# Side-chain swaps in a minibinder against a DUF7878 protein

The target is a DUF7878 domain-containing protein from Ornithinibacillus.

Target sequence: MDIKFCFQLTKESTTKDAYQLGFLEADLTILVNGHVFFHEPYITIAELGVQLGEWIKNVNSGRMMDMNYLSIDHDEPIINFVYRDNHQWKLTSIWQKFSVDEIIPTNTLLQATNDFLHELHAELNSINYAVKLDKYLPRT

Starting binder: SEKEKLRKKFKREKAELEESLADYLEIKKQSRKAARNSTSEKEAADLEELAAEAFALGYLVAQAIAEIDEILEELS

Computed backbone of the complex, before any changes:
């Protein structure tokens, strides 16, 4: 199973000291085996990066906690990693384009989300965005 | 003292801006929710424009808050 988070920034902050996580938006696509599982514009991508980073820290410490991305713009989580047992996860979204019936190993989700965070970190640095993801990236 | 008087003034202004920021972000949120639920392409586009305007105004307010925080740090 292959999972990939792809994004494109749709707005850039013009201030180097941006006040809030919600001011940087991106077009986000989640591919599952090359098929579009999720596609939404206007994702608060730095906010997502922080929430995924915290999830990775928990998983790496042995705490298998659900990841429920709740954005400042939504009343309910819009992307979920639901822990089952035995290092297995379910990927869901209220806006999913299809159901992923396969259970996903922890390492598959960790790889996909670590790859996303590295790419997002590079983009945030290139625009000198105030939110830094350094603490979520274990080895530079 | 004049310094204490200025600090109180900027703290009050910050509180007012924080309330305005919350209002603009709520408008953005509800406008995008309404756009997603709309069956009219024109209505959805108008609601997205409203959300973009509210977001832009919120951004300006957040910048003003950050400037006040810098001033308050200098007055501390």
């Amino acid at each position: 199973m292959d999972i990939k988070f792809c994004f494109q920034l749709t707005k850039e902050s013009t201030t180097k000291d941006a006040y809030q996580l919600g001011f940087l938006e991106a077009d986000l696509t989640i591919l599952v085996n090359g098929h579009v599982f999720f596609h939404e514009p206007y994702i608060t991508i730095a906010e997502l990066g922080v929430q995924l980073g915290e999830w990775i820290k928990n998983v790496n410490s042995g705490r298998m906690m659900d990841m429920n991305y709740l954005s400042i713009d939504h009343d309910e989580p819009i992307i979920n990693f639901v822990y089952r047992d035995n290092h297995q996860w379910k990927l869901t979204s209220i806006w999913q384009k299809f159901s992923v019936d396969e259970i996903i190993p922890t390492n598959t989700l960790l790889q996909a989300t670590n790859d996303f965070l590295h790419e997002l970190h590079a983009e945030l640095n290139s625009i000198n965005y105030a939110v830094k993801l350094d603490k979520y990236l274990p080895r530079t | 003292s004049e310094k204490e008087k200025l600090r109180k003034k900027f703290k009050r202004e910050k509180a007012e801006l924080e309330e305005s920021l919350a209002d603009y972000l709520e408008i953005k949120k509800q406008s995008r929710k309404a756009a997603r639920n709309s069956t009219s392409e024109k209505e959805a586009a108008d609601l997205e424009e409203l959300a973009a305007e509210a977001f832009a105004l919120g951004y300006l307010v957040a910048q003003a808050i950050a400037e006040i925080d810098e001033i308050l740090e200098e007055l501390s």

Every structure and outcome here comes from prediction rather than measurement.

## Mutant 1

The binder swaps are R36->V, Y59->L and Q63->Y. R36 forms a salt bridge with target E40 and rests on W95. Y59 hydrogen-bonds to the target's T14 and T15 backbone and meets F23, while Q63 has no steady partner.

My read on the prediction: probably a loss in affinity. No reliable binding pose emerges, perhaps because valine and leucine cannot replace the polar contacts.

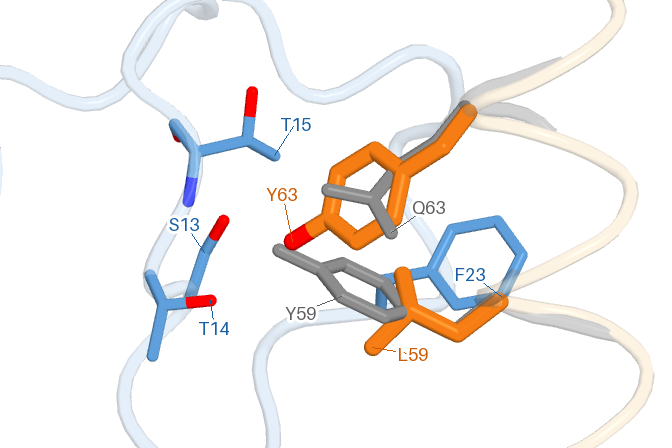
Y59->L and Q63->Y overlaid on the earlier pose near target T14, T15 and F23, with old side chains gray, new ones orange and target residues blue. Dashes in these pictures mark polar contacts in a single prediction; the discussion ignores those that don't recur across predictions.

## Mutant 2

K28->Y and F55->M accompany Y59->E. Binder K28 pairs with target E25 and D73, F55 lies against F23 and E25, and Y59 holds T14 and T15.

These swaps are expected to leave a weaker binder. Its placement is uncertain; losing a positive charge and adding a negative one probably suits this acidic surface poorly.

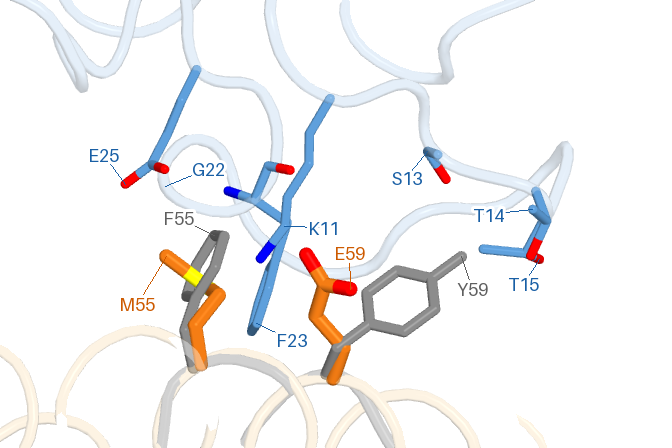
Y59->E and F55->M overlaid on the earlier pose near target T15, F23 and E25.

## Mutant 3

R36->E reverses the charge facing target E40, and E48->L replaces a glutamate that grazes target Y42.

Compared with the running best, the pair is predicted to reduce affinity. The model settles on no pose, plausibly because binder E36 would repel target E40.

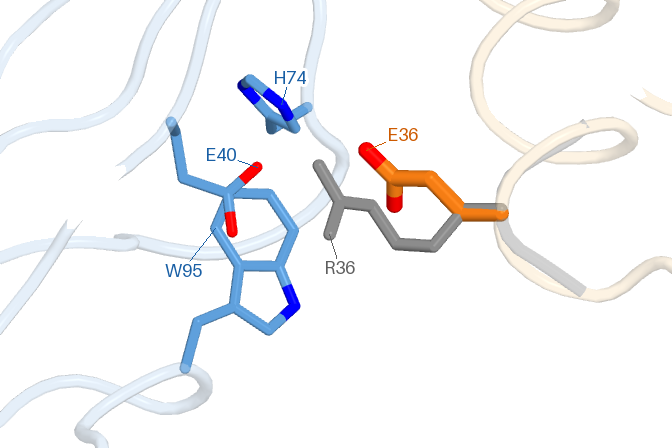
R36->E overlaid on the earlier pose near target E40, H74 and W95.

## Mutant 4

This mutant combines E18->H, K29->R, R32->K and F55->Y. Binder E18 has no steady contact, K29 pairs with target D75, R32 bridges E25 and D73, and F55 covers F23.

The prediction reads as a probable loss in affinity. No dependable pose remains although the basic residues keep their charge, so side-chain shape may matter too.

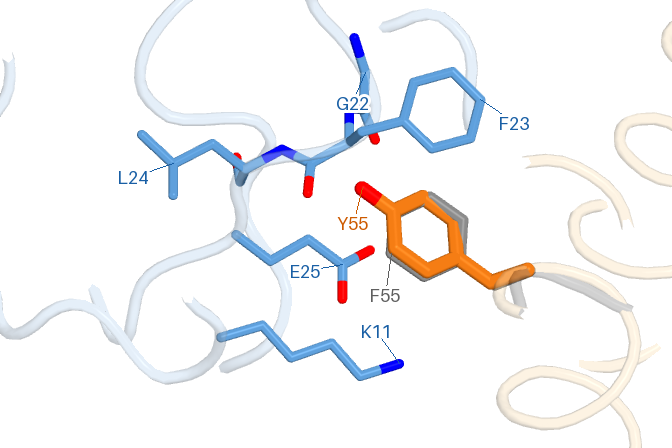
F55->Y overlaid on the earlier pose near target F23 and E25.

## Mutant 5

F55->K replaces the ring lying against target F23 and E25, and Q63->K changes an unengaged position.

Swapping these in is predicted to give a stronger binder, which becomes the running best. K55 forms salt bridges with target E12 and E25, hydrogen-bonds to the F23 backbone and still packs against F23. Lysine's hydrocarbon stem and charged tip seem suited to this mixed patch. K63 only brushes target D17, though neither swap is tested alone.

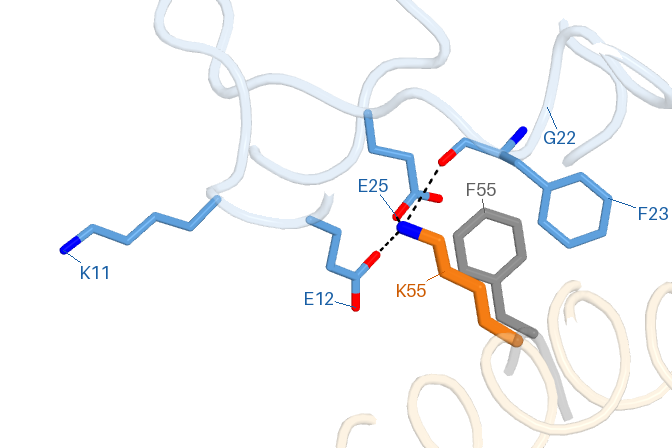
F55->K with target E12, F23 and E25.

## Mutant 6

Next come L21->Q, K29->L and Y59->W. In the running best, L21 skims target F23, Y59 rests on it, and K29 lies along target D73 and H74 to reach D75.

Predicted affinity falls sharply against the running best. No pose is trustworthy; leucine cannot pair with D75, and tryptophan may fit poorly.

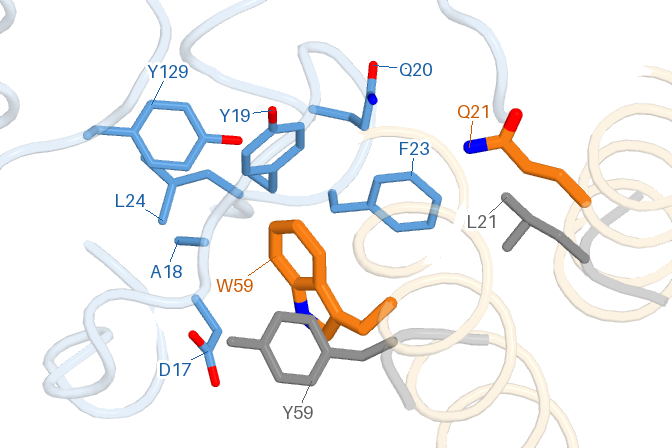
Y59->W and L21->Q with target Y19, Q20 and F23.

## Mutant 7

K28->R, K29->E and R36->K alter the salt bridges to target E25, D73, D75 and E40, while I65->L changes a currently unengaged residue.

My read on the model: probably a large loss in affinity. The binder finds no clear placement, and repulsion between its E29 and target D75 is one plausible cause.

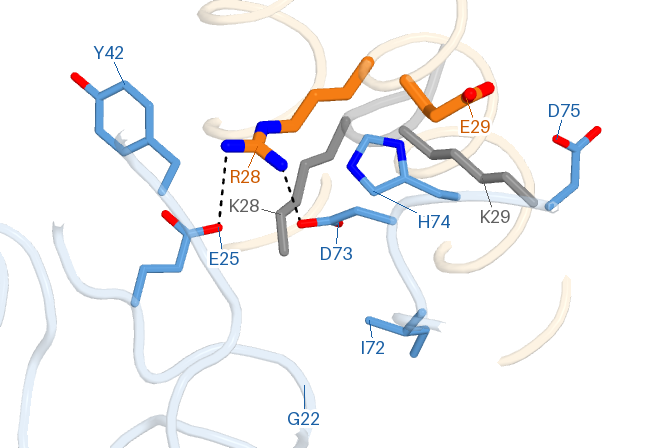
K29->E and K28->R with target E25, D73 and D75.

## Mutant 8

The swaps are S31->A, G58->I and A66->D. Binder S31 has no steady partner, G58 scarcely reaches target F23, and A66 grazes target D17.

Together they are expected to make a much stronger binder, and all carry forward. I58 packs against target Y19 and F23, apparently filling space that glycine leaves empty. D66 hydrogen-bonds to the backbone of target K16, D17 and A18, which may outweigh the nearby negative charge of D17. A31 stays unengaged, and each swap's share is unknown.

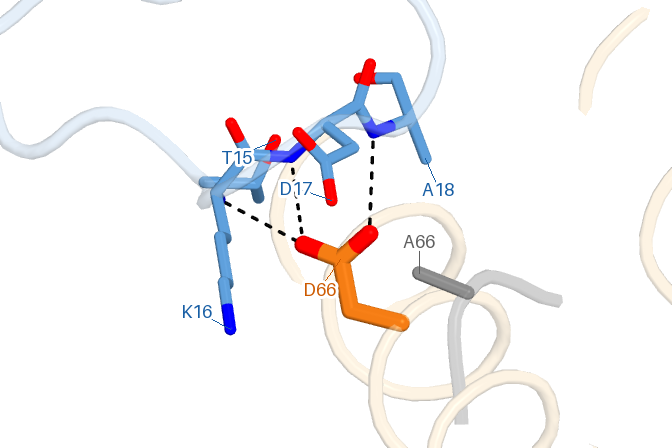
A66->D with target K16, D17 and A18.

## Mutant 9

E13->Q and L60->E change noncontacting positions, alongside L25->I and E48->M. Binder L25 touches target Y19, and E48 now hydrogen-bonds to target Y42.

This set is predicted to enhance affinity and becomes the running best. I25 reaches target I72 as well as Y19, M48 lies against Y42 without the hydrogen bond, and binder R32 regains a salt bridge to D73 lost in mutant 8. Better hydrophobic packing may explain the gain.

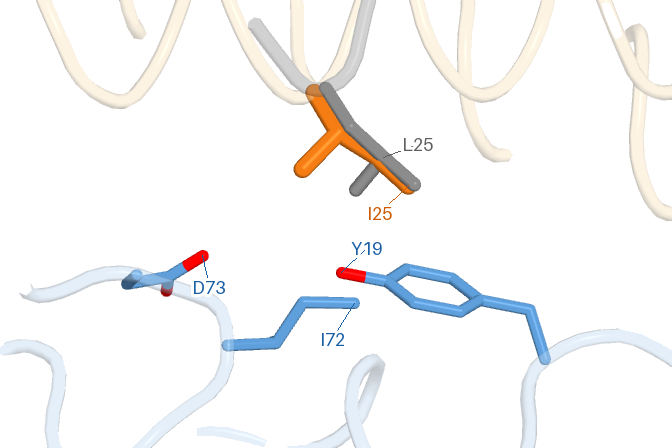
L25->I with target Y19, I72 and D73.

## Mutant 10

I25->L restores leucine beside target Y19 and I72, and M48->N replaces the methionine on target Y42.

I read the prediction as a probable loss in affinity. Both positions keep their partners, so those contacts explain little, although binder R32 again loses its bridge to target D73.

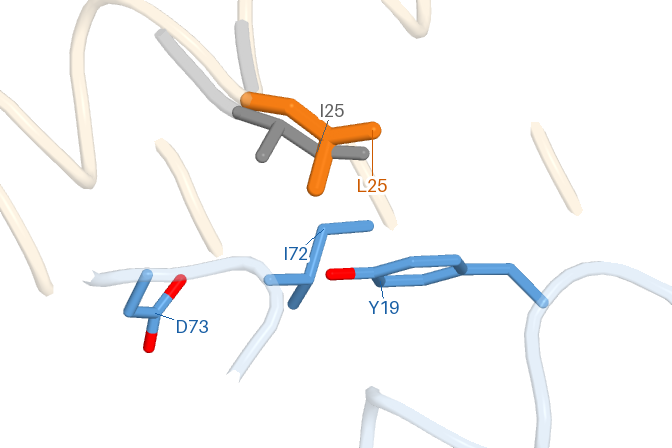
I25->L with target Y19, I72 and D73.

## Mutant 11

A15->K, at a noncontacting position, joins I25->L, K55->Y and D66->S. Binder I25 touches target Y19 and I72, K55 pairs with E12 and E25, and D66 holds the K16–A18 backbone.

These swaps are expected to leave a much weaker binder. Y55 keeps the hydrogen bond to target F23 but has no salt bridges, S66 only brushes the loop, and L25 and I58 lose target Y19. The missing polar anchors probably contribute.

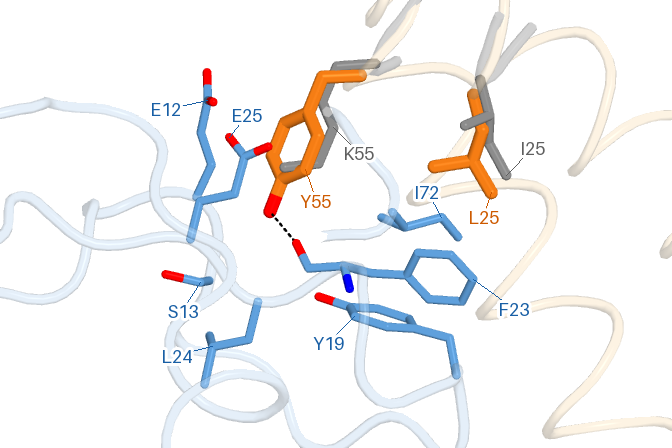
K55->Y and I25->L with target E12, Y19, F23 and E25.

## Mutant 12

K28->Q and R32->M replace the partners of target E25 and D73, and K33->Y replaces a partner of target D75.

Relative to the running best, predicted affinity drops steeply. No convincing pose appears, probably because neutral side chains cannot sustain these salt bridges.

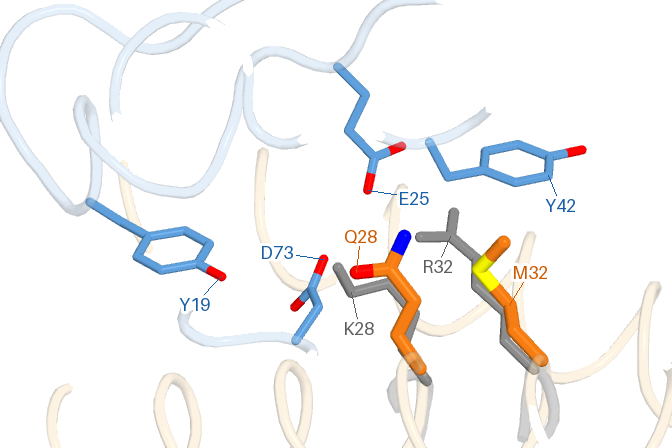
R32->M and K28->Q overlaid on the earlier pose near target E25, Y42 and D73.

## Mutant 13

Here the swaps are I25->T, K29->F, A62->Q and E70->D. Binder I25 touches target Y19 and I72, and A62 touches T15; K29 and E70 pair with target D75 and K16, respectively.

My read on the prediction: probably a large loss in affinity. F29 stays against the target without a salt bridge, and the shorter D70 no longer holds K16. T25 loses Y19, while Q62 merely skims Y19 and Q20. Charge pairing and packing both seem to suffer.

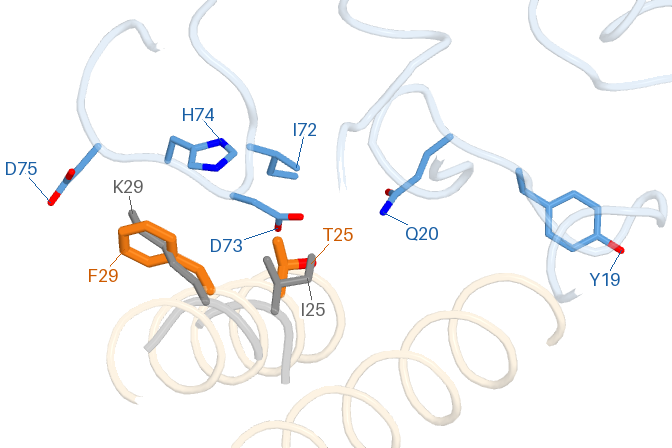
K29->F and I25->T with target Y19, I72 and D75.

## Mutant 14

K28->R and R36->E come with K63->L and D66->E. Binder K28 pairs with target E25 and D73, and R36 with E40; K63 grazes target T15, and D66 holds the K16–A18 backbone.

The modelled result is a much weaker binder with no reliable pose. Repulsion from target E40 would fit mutant 3, and the longer E66 may fit the loop poorly.

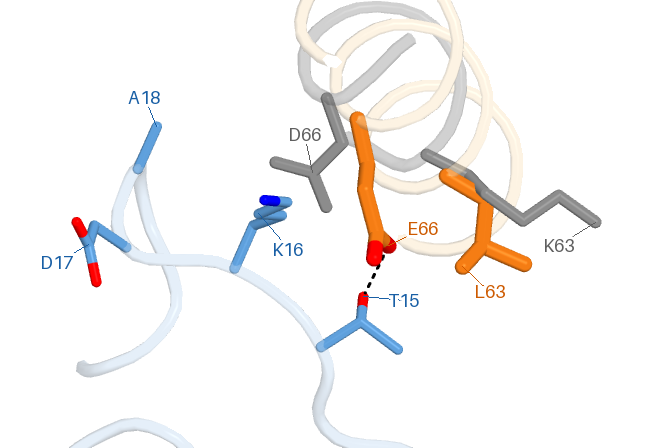
D66->E and K63->L with target T15, K16, D17 and A18.

## Mutant 15

S40->D changes the binder's loop, while D46->E and A54->G change its second helix. None of these positions steadily touches the target.

The set is predicted to roughly preserve affinity, and the running best stays. The new residues make no steady contacts either, which probably explains the tolerance.

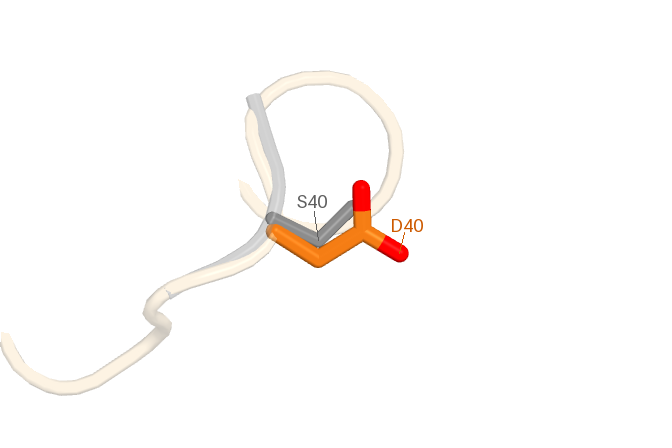
S40->D, with no target residue close enough to draw.

## Mutant 16

K28->N, R32->E and R36->H replace first-helix residues paired with target E25, D73 and E40.

I read the model as showing a probable large loss in affinity. The pose is unresolved, likely because a positive stretch turns negative opposite the target's acids.

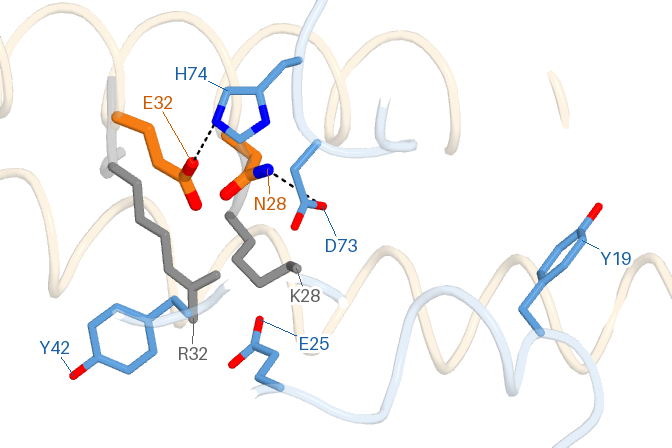
R32->E and K28->N overlaid on the earlier pose near target E25 and D73.

## Mutant 17

The swaps are K29->A, M48->S and Y59->W. Binder K29 spans target D73 to D75, M48 meets Y42, and Y59 lies against S13, T14, T15 and F23.

Swapping these in is expected to weaken binding. A29 keeps only D73, S48 loses Y42, and W59 retains just S13 and F23. The small residues apparently lack reach, while the larger ring adds no partners.

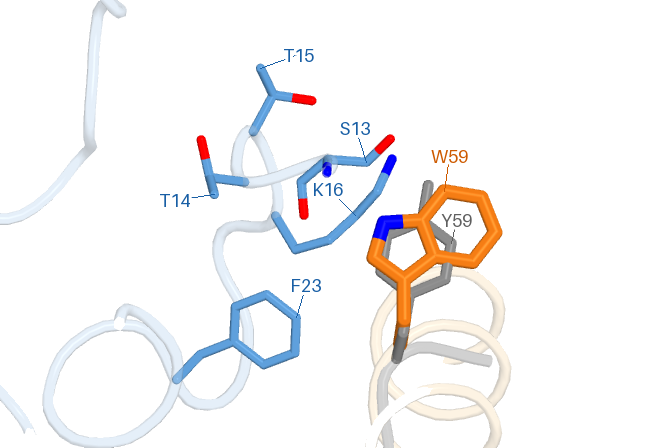
Y59->W with target S13, T14, T15 and F23.

## Mutant 18

K28->M and R32->H replace the residues bridging target E25 and D73, and K63->R changes one that brushes target T15.

Compared with the running best, this is predicted to reduce affinity greatly. No credible pose emerges. Methionine and a mostly neutral histidine probably cannot hold that acidic pair.

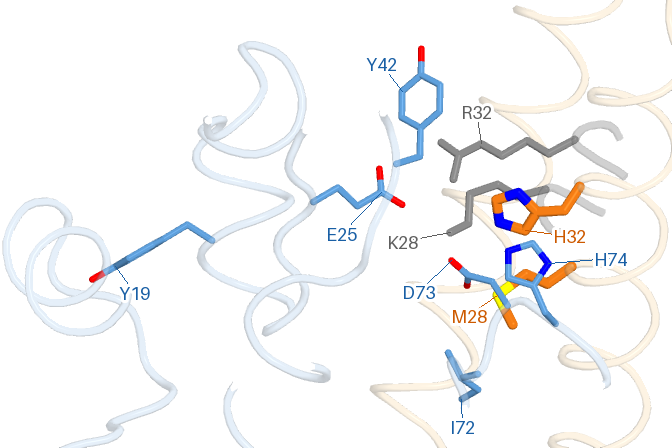
R32->H and K28->M overlaid on the earlier pose near target E25, Y42 and D73.

## What this target wants

The best design overall is mutant 9, predicted to bind far better than the start. It carries E13->Q, L25->I, S31->A, E48->M, F55->K, G58->I, L60->E, Q63->K and A66->D.

Final binder: SEKEKLRKKFKRQKAELEESLADYIEIKKQARKAARNSTSEKEAADLMELAAEAKALIYEVAKAIDEIDEILEELS

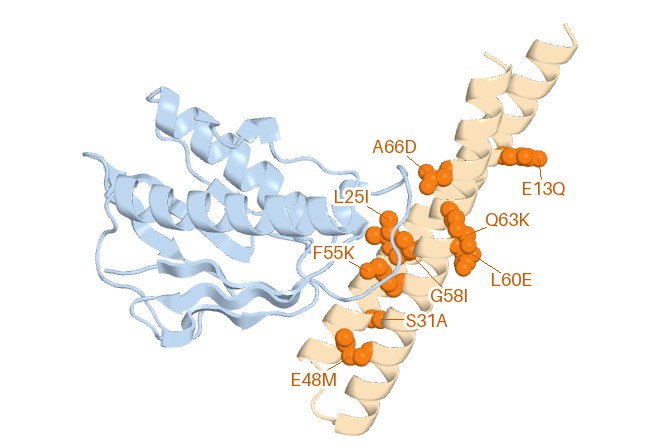
The final complex, with the target pale blue, the binder pale orange and side chains that differ from the start as orange spheres.

The predictions favor positive side chains facing the target's acids: binder K28 and R32 at target E25 and D73, K29 and K33 at D75, R36 at E40, and K55 at E12 and E25.

They also favor hydrophobic packing, with binder L21, I25 and I58 around target Y19, I58 and Y59 on F23, and M48 on Y42. Acidic binder residues suit the target's K16–A18 loop, where D66 accepts backbone hydrogen bonds and E70 pairs with K16.

The predictions disfavor neutralizing or reversing the first helix's interface charges, placing small polar residues at binder positions 25 or 48, and replacing Y59 or D66. Because every mutant combines swaps, these position-by-position preferences remain inferences.